# Side chains at the interface of a minibinder and a Roseofilum cupin

The target was a ChrR-like cupin domain-containing protein from Roseofilum.

Target sequence: MSPKDQNHVCIDTNQASWQPGEVSGLQMMPLRCFHTEQVFLMKWEALTHYPHYTHSSSSEVLVLDGVWEDEYGKYPKGTWLRSPVGSSHSPFSQEGCLLYAKTGHLPA

Starting minibinder sequence: MRIIIGRSKENGKLSVLAYPESERQLRKFKKVLKRVIAKYGADIRPRTPEGANYIEVIISAKALEDASKRKEVAEDMKRMFLEVFGDVVVEVEN

Modelled complex:
Amino acid sequence: MSPKDQNHVCIDTNQASWQPGEVSGLQMMPLRCFHTEQVFLMKWEALTHYPHYTHSSSSEVLVLDGVWEDEYGKYPKGTWLRSPVGSSHSPFSQEGCLLYAKTGHLPA
Amino acid sequence: MRIIIGRSKENGKLSVLAYPESERQLRKFKKVLKRVIAKYGADIRPRTPEGANYIEVIISAKALEDASKRKEVAEDMKRMFLEVFGDVVVEVEN
Repeated sequence: MSPKDQNHVCIDTNQASWQPGEVSGLQMMPLRCFHTEQVFLMKWEALTHYPHYTHSSSSEVLVLDGVWEDEYGKYPKGTWLRSPVGSSHSPFSQEGCLLYAKTGHLPA
Repeated sequence: MRIIIGRSKENGKLSVLAYPESERQLRKFKKVLKRVIAKYGADIRPRTPEGANYIEVIISAKALEDASKRKEVAEDMKRMFLEVFGDVVVEVEN
């Protein structure tokens, strides 16, 4: 029996701590984790590149600042993206960017 | 560290293959990329297959729309790599 998500959460992201990401130039700020769902901010330094990978869970991204890109396009501030399980890309940010990301929140 | 300036097999555009062995080499590589972007107004697109030990960077710029300029740009990039690294092997391929 899984616990229900009944917690109210309020985080001042201007004061919360950044943690190193998986590659040099990435930082992560976890905001929420429940079951498979993860919500976090990602900060990409300029010229940060993530090697090609396949999404193992559904992913949503909102670009809060700068430009995020991959082999399919460039995504400036205000772009919202949803990537289904099984899709793949190699993301990059030439000038750097700040993302709001949510993963594992949908069945597929 | 080895650097190969050539053409991408995927689309024939100017490419740089780099085999960084340390965080320091990666920072120097990015320093040269910043110079290339600034000088040529370039857009770059890196790619690294999962598990690969190299980075391929595809370079697009207005100057490169003229095929006669490709060799000049490649030689200029070679000069930049040599200036920043000192102990690097840089090859320019056609």

All structures and binding effects described here come from computation, not experiment.

## The first helix and target Leu47

Phenylalanine in place of binder Lys30 ranked far worse than the starting design, which served as the initial reference. The lysine, on the first helix, had rested against target Leu47, and without it no reliable complex was predicted. Lysine offers a slender, flexible hydrocarbon stem to a leucine, and a rigid ring may have been unable to use the same space.

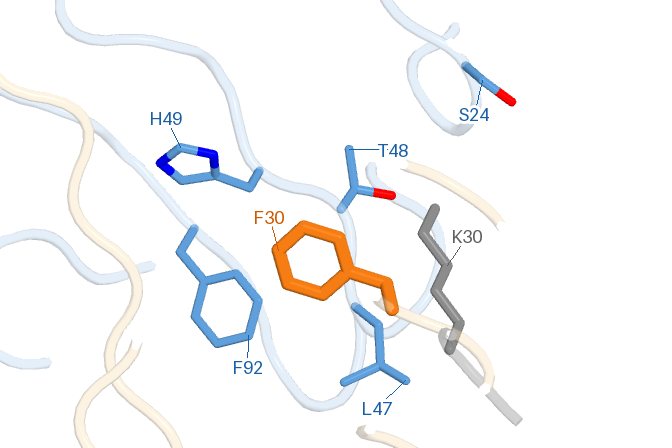
Phenylalanine in place of binder Lys30 near target Ser24, Leu47 and Thr48, with the old side chain gray, the new one orange and target residues blue. The close-ups each come from a single predicted structure, whose polar contacts are dashed; the description keeps to bonds found in a majority of the models.

One helical turn along, phenylalanine in place of binder Lys34 ranked worse. The ring kept the lysine's contact with target Leu47 and added target Ala46, while binder Leu33 also settled against Leu47. Farther away, however, binder Thr48 lost its packing against target Pro51. Extra contact at the helix may have come at the cost of seating the binder's loop.

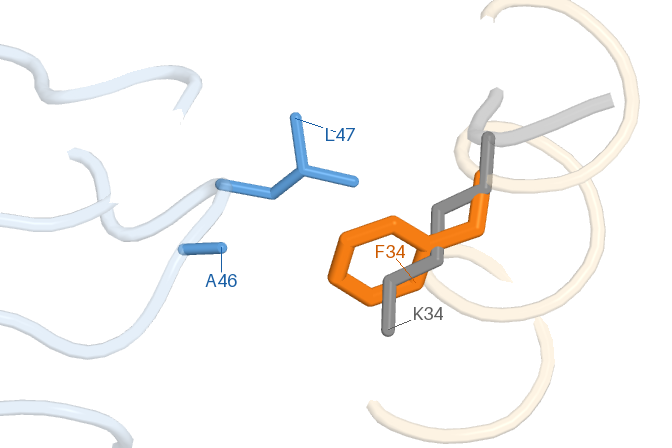
Phenylalanine in place of binder Lys34, beside target Ala46 and Leu47.

## The third strand and its surroundings

The next design put tyrosine in place of Glu23, tryptophan in place of Pro46 and asparagine in place of Thr48 in the binder, and it ranked far worse. In the reference, Glu23 on the helix hydrogen-bonded to target Ser24, and Pro46 on the third strand lay against target His49 and Phe92. Thr48, in the following loop, touched target Pro51 and paired backbone to backbone with target His52. The variant could not be placed with confidence. Crowding by tryptophan was plausible, but its effect could not be separated from the others.

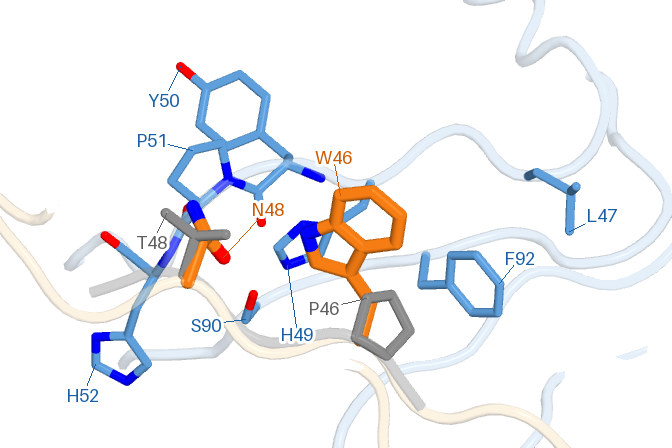
Tryptophan in place of binder Pro46 and asparagine in place of Thr48, overlaid on the reference pose near target His49, Pro51, His52 and Phe92.

A binder with asparagine in place of Ile37, histidine in place of Ala42 and lysine in place of Ile44 also ranked far worse. All three original residues had met target Gln94: Ile37 by packing from the helix, Ala42 and Ile44 through backbone hydrogen bonds. Ile44 also leaned on target Phe92. No dependable arrangement emerged, perhaps because polar and charged groups were poor replacements for the nonpolar isoleucines.

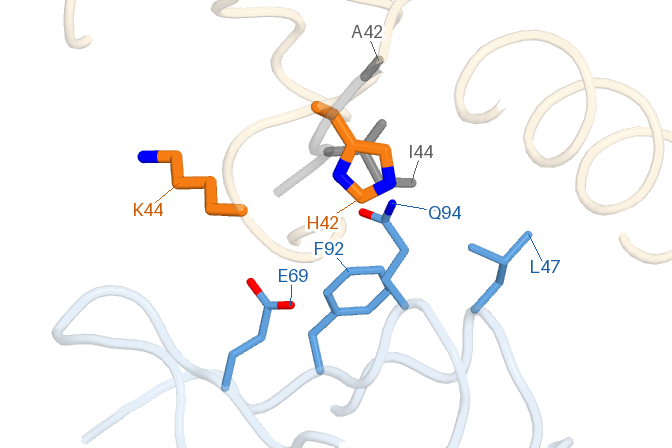
Lysine in place of binder Ile44 and histidine in place of Ala42, superimposed on the reference pose by target Leu47, Phe92 and Gln94.

Combining arginine in place of Lys30, glycine in place of Pro46 and tyrosine in place of Glu50 gave a binder that ranked worse. Arg30 packed against target Leu47 and Thr48 and hydrogen-bonded to Ser24 and the Leu47 backbone. Tyr50 lay against target His52, which the glutamate had only grazed, and further gains included a salt bridge from binder Arg27 to target Glu45. Yet Gly46 scarcely reached target His49 and Phe92, and binder Ile44 lost Phe92 too. Looser packing on these rings, or glycine's flexibility within a strand, may have outweighed the additions.

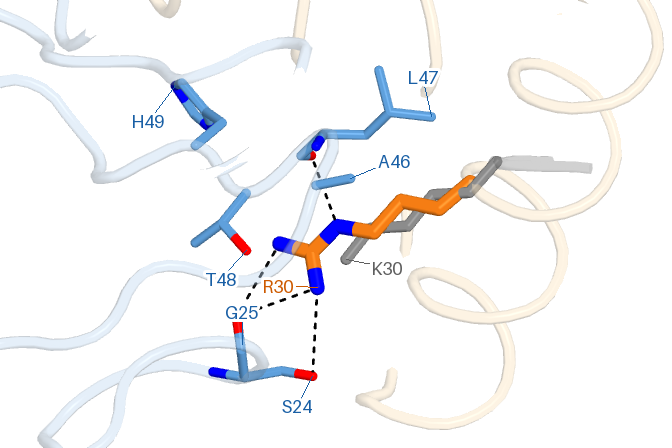
Arginine in place of binder Lys30, among target Ser24, Leu47 and Thr48.

With serine in place of Ala42, threonine in place of Asp43 and asparagine in place of Ile44, the binder ranked far worse. The substitutions removed the charge that paired Asp43 with target Lys74 and the hydrocarbon that Ile44 laid on target Phe92. The backbone bonds to target Gln94 could in principle have survived, but no convincing complex formed in the prediction, suggesting that they needed support from the side chains.

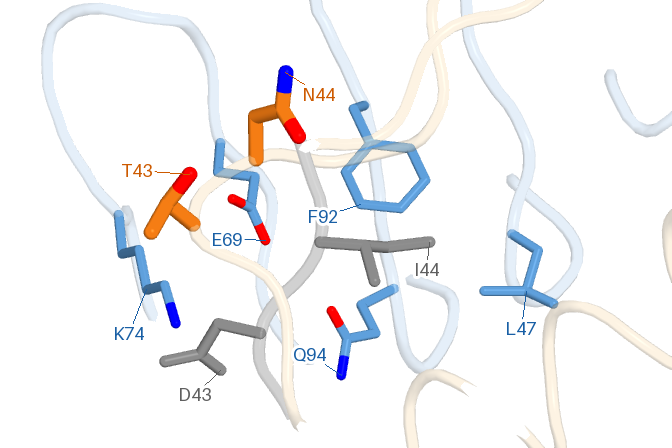
Asparagine in place of binder Ile44 and threonine in place of Asp43, mapped onto the reference pose near target Lys74, Phe92 and Gln94.

Serine in place of Asp43, glutamine in place of Arg45 and asparagine in place of Arg47, all on the binder's third strand, together ranked far worse. The arginines had only brushed target Glu71 and His49, respectively, whereas Asp43 had made the salt bridge to target Lys74. Losing that bridge was a reasonable suspect, although the variant's position was too uncertain to read contacts from, and all three charges had gone at once.

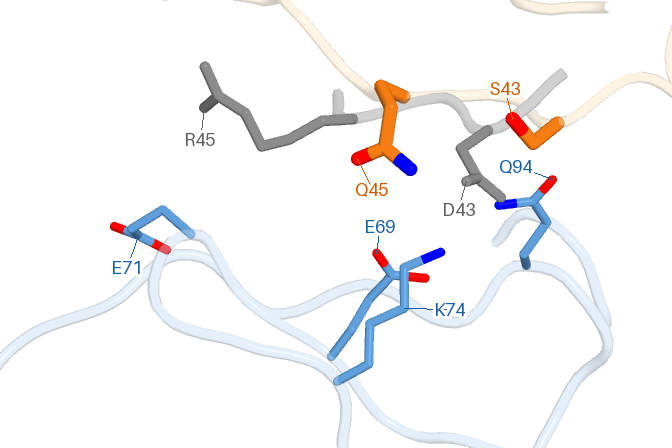
Glutamine in place of binder Arg45 and serine in place of Asp43, with target Glu69, Glu71 and Lys74.

Alanine in place of binder Pro46 ranked better and became the reference. Its methyl group kept the packing against target His49 and Phe92, and the gains appeared on either side. Binder Ile44 now packed against target Gln94, binder Thr48 made a backbone hydrogen bond to target Ser90, and binder Glu50 rested on target His52. Proline restricts the backbone and often distorts a strand, so alanine probably let this segment settle while retaining a side chain, which glycine lacked.

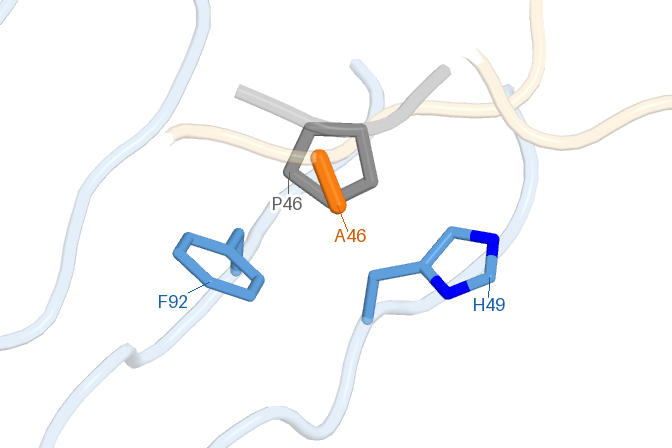
Alanine in place of binder Pro46, facing target His49 and Phe92.

Against this new reference, a binder with phenylalanine in place of Leu33, tyrosine in place of Arg45 and proline in place of Ala46 ranked worse. Position 33 hardly met target Leu47 with either side chain. Arg45 had by now formed a salt bridge with target Glu69 and a hydrogen bond to the backbone of target Asp70, whereas the tyrosine merely skimmed Glu69. Binder Ile44 lost its packing against target Leu47 and Gln94, and binder Thr48 its hydrogen bond to target His49. Restoring proline probably contributed, given the preceding comparison, which left the tyrosine's own effect open.

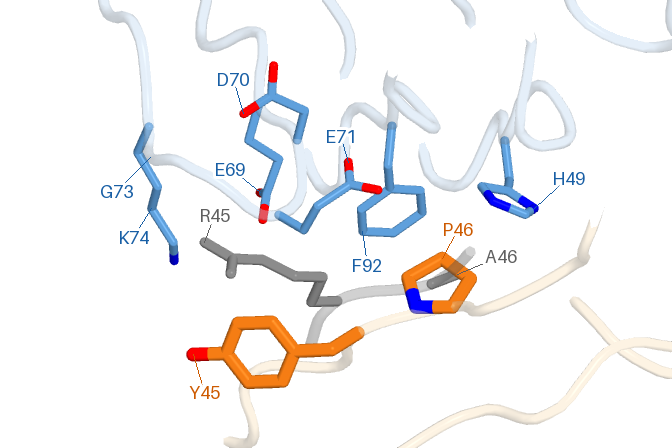
Tyrosine in place of binder Arg45 and proline in place of Ala46, near target His49, Glu69, Asp70 and Phe92.

On its own, tyrosine in place of binder Ile44 ranked far worse. The isoleucine had nestled among target Leu47, Phe92 and Gln94, with its backbone bonded to Gln94, and the variant had no trustworthy placement. A long, flat ring with a polar tip seemed ill suited to a site that accommodated a compact, branched hydrocarbon.

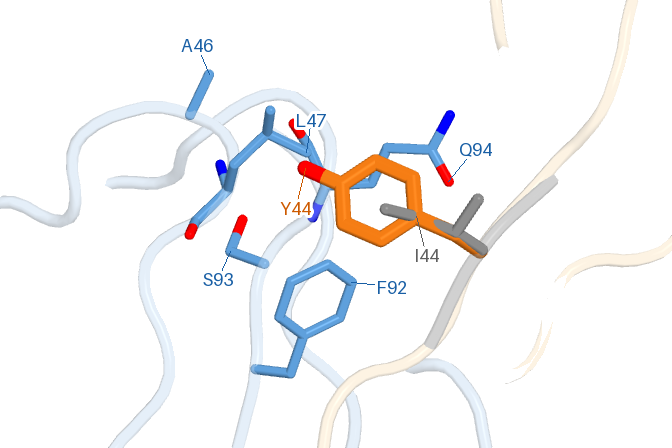
Tyrosine in place of binder Ile44, overlaid on the reference pose among target Leu47, Phe92 and Gln94.

## The target's acidic stretch, Glu69 to Glu71

A design carrying arginine in place of Lys34, tyrosine in place of Arg45 and glutamate in place of Ala67 ranked better, and all three binder substitutions passed into the reference. Arg34 lay against target Leu47 as the lysine had, although binder Ile37 lost its contact there. Position 67, on the second helix, had no lasting contact with the target before or after.

The conspicuous change was at binder Tyr45. It gave up the arginine's salt bridge but spread across target Glu69, Asp70, Glu71 and Phe92, hydrogen-bonding to the Glu71 side chain and the backbones of target Glu71 and Ser90. Acidic residues offer carbon surface and hydrogen-bond partners as well as charge, and tyrosine can use both. It was the likeliest contributor, though no design isolated it. The same residue had made little contact alongside Phe33 and Pro46, so its fit may have depended on alanine next door.

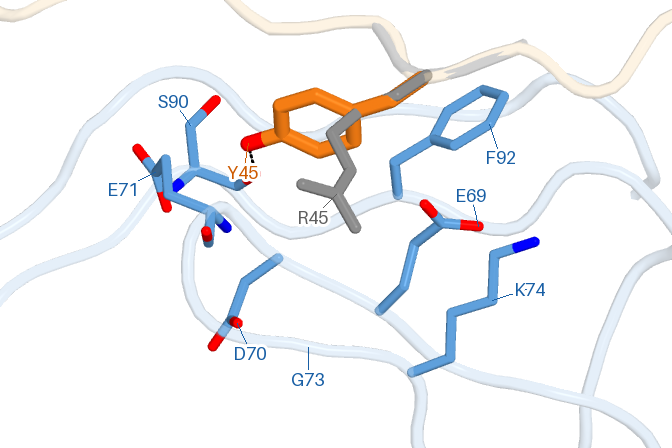
Tyrosine in place of binder Arg45, with target Glu69, Asp70, Glu71, Ser90 and Phe92.

Tryptophan in place of binder Tyr45 ranked worse. The larger ring still covered target Glu69, Glu71 and Phe92 and bonded to the Ser90 backbone, but it lost the packing against Asp70 and the hydrogen bonds to Glu71. Binder Glu50 also came away from target His52. Aromatic surface alone appeared insufficient to replace tyrosine's shape and hydroxyl group.

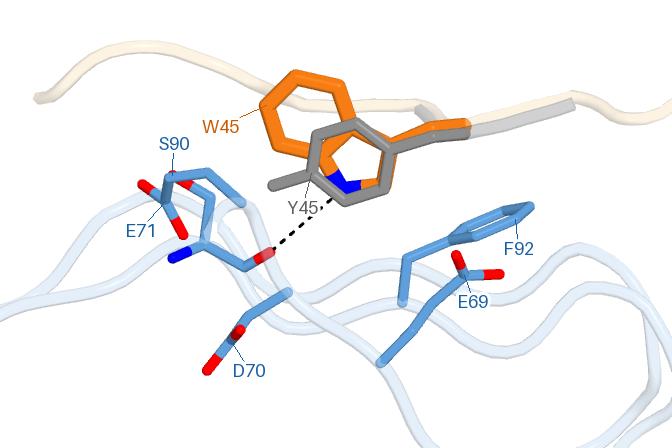
Tryptophan in place of binder Tyr45, beside target Glu69, Asp70, Glu71, Ser90 and Phe92.

## The strand and loop between target Lys74 and His52

Valine in place of Ala42, methionine in place of Ala46 and isoleucine in place of Thr48 produced a binder that ranked far worse. Val42 preserved the backbone bond to target Gln94, and Met46 still met target His49 and Phe92. Ile48 packed against target His49 and Pro51, but the threonine's hydrogen bond to His49 was gone, as were its backbone bonds to target His52 and Ser90. The loss of this polar network offered one explanation, though added bulk at the other two positions could also have mattered.

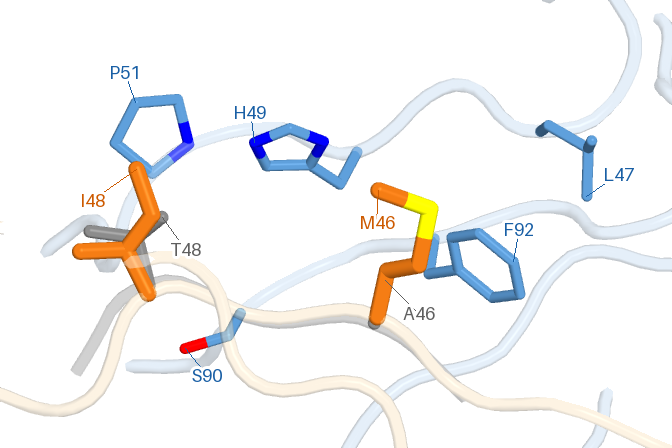
Isoleucine in place of binder Thr48 and methionine in place of Ala46, near target His49, Pro51, Ser90 and Phe92.

The design with tryptophan in place of binder Asp43 ranked far worse. Aspartate had paired with target Lys74 while sitting close to the like charge of target Glu69. Tryptophan removed that repulsion, hydrogen-bonded to Glu69 and packed against target Lys74 and Gln94, but could not form the salt bridge. The charge pair, or aspartate's small size, was apparently worth more than the new contacts.

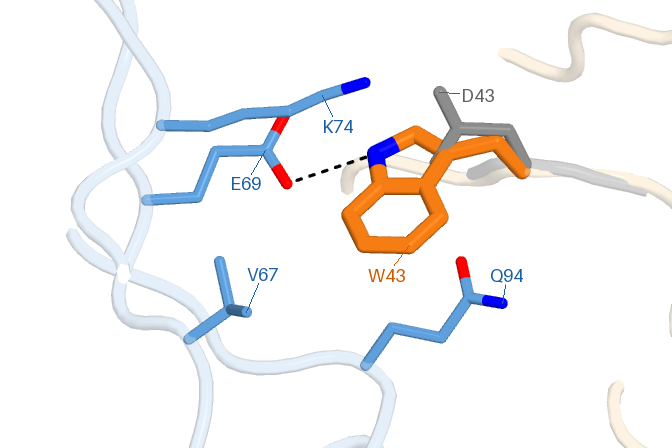
Tryptophan in place of binder Asp43, with target Glu69, Lys74 and Gln94.

When the binder carried phenylalanine in place of Glu23, valine in place of Ala46 and asparagine in place of Thr48, it ranked far worse. These substitutions removed the hydrogen-bond partner of target Ser24, put a branched side chain where alanine had met target His49 and Phe92, and reshaped the loop residue bonded to target His49, His52 and Ser90. The prediction gave no clear binding mode, so contacts could not show which mattered most.

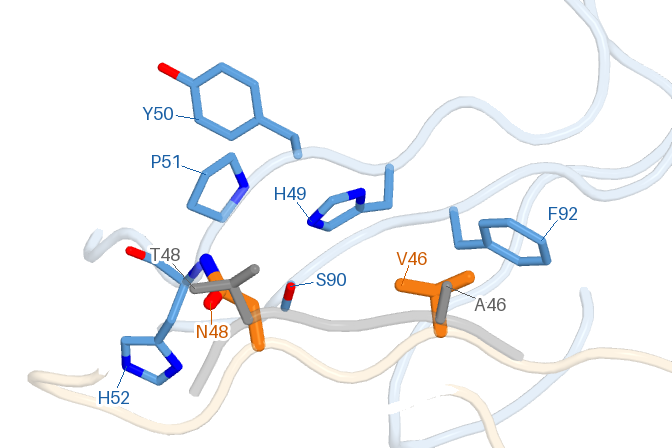
Asparagine in place of binder Thr48 and valine in place of Ala46, superimposed on the reference pose near target His49, His52, Ser90 and Phe92.

As a single substitution, tryptophan in place of binder Thr48 ranked far worse. The backbone bonds to target His52 and Ser90 persisted, as did the contact with target Pro51, but packing replaced the hydrogen bond to target His49. That modest change in contacts did not fully explain so large a drop. It nevertheless suggested that threonine's small size and hydroxyl mattered beyond the backbone pairing.

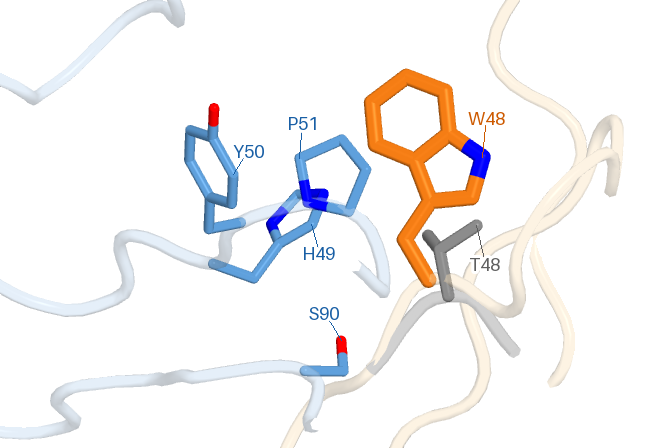
Tryptophan in place of binder Thr48, beside target His49, Pro51 and Ser90.

## The interface as a whole

The best design carried arginine in place of Lys34, tyrosine in place of Arg45, alanine in place of Pro46 and glutamate in place of Ala67. It ranked far better than the starting design, and its interface was predicted with confidence.

Final minibinder sequence: MRIIIGRSKENGKLSVLAYPESERQLRKFKKVLRRVIAKYGADIYARTPEGANYIEVIISAKALEDESKRKEVAEDMKRMFLEVFGDVVVEVEN

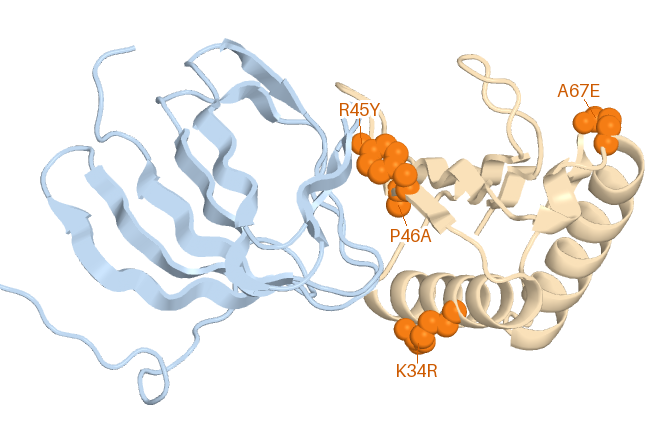
The whole final complex, with the target pale blue, the binder pale orange and the side chains that differ from the start as orange spheres.

The predictions favored an interface carried by the binder's third strand and the following loop. They preferred a small acid at 43 for target Lys74, a branched hydrocarbon at 44 among target Leu47, Phe92 and Gln94, and alanine at 46 against target His49 and Phe92. With that alanine present, they favored a hydroxyl-bearing ring at 45 across the target's acidic stretch. At binder position 48, threonine supplied a compact polar side chain for target His49, alongside backbone bonds to target His52 and Ser90.

On the binder's first helix, the predictions favored long, flexible side chains over phenylalanine at 30 and 34, next to target Leu47. The separate value of Arg34 and Glu67 remained unknown. Tryptophan at 43, 45 or 48, tyrosine at 44 and proline at 46 were all disfavored, as were the combinations that made position 44 polar. Added bulk repeatedly made new contacts without improving predicted binding, and the favored designs kept the salt bridge to target Lys74, the packing on target Phe92 and the loop's hydrogen bonds together.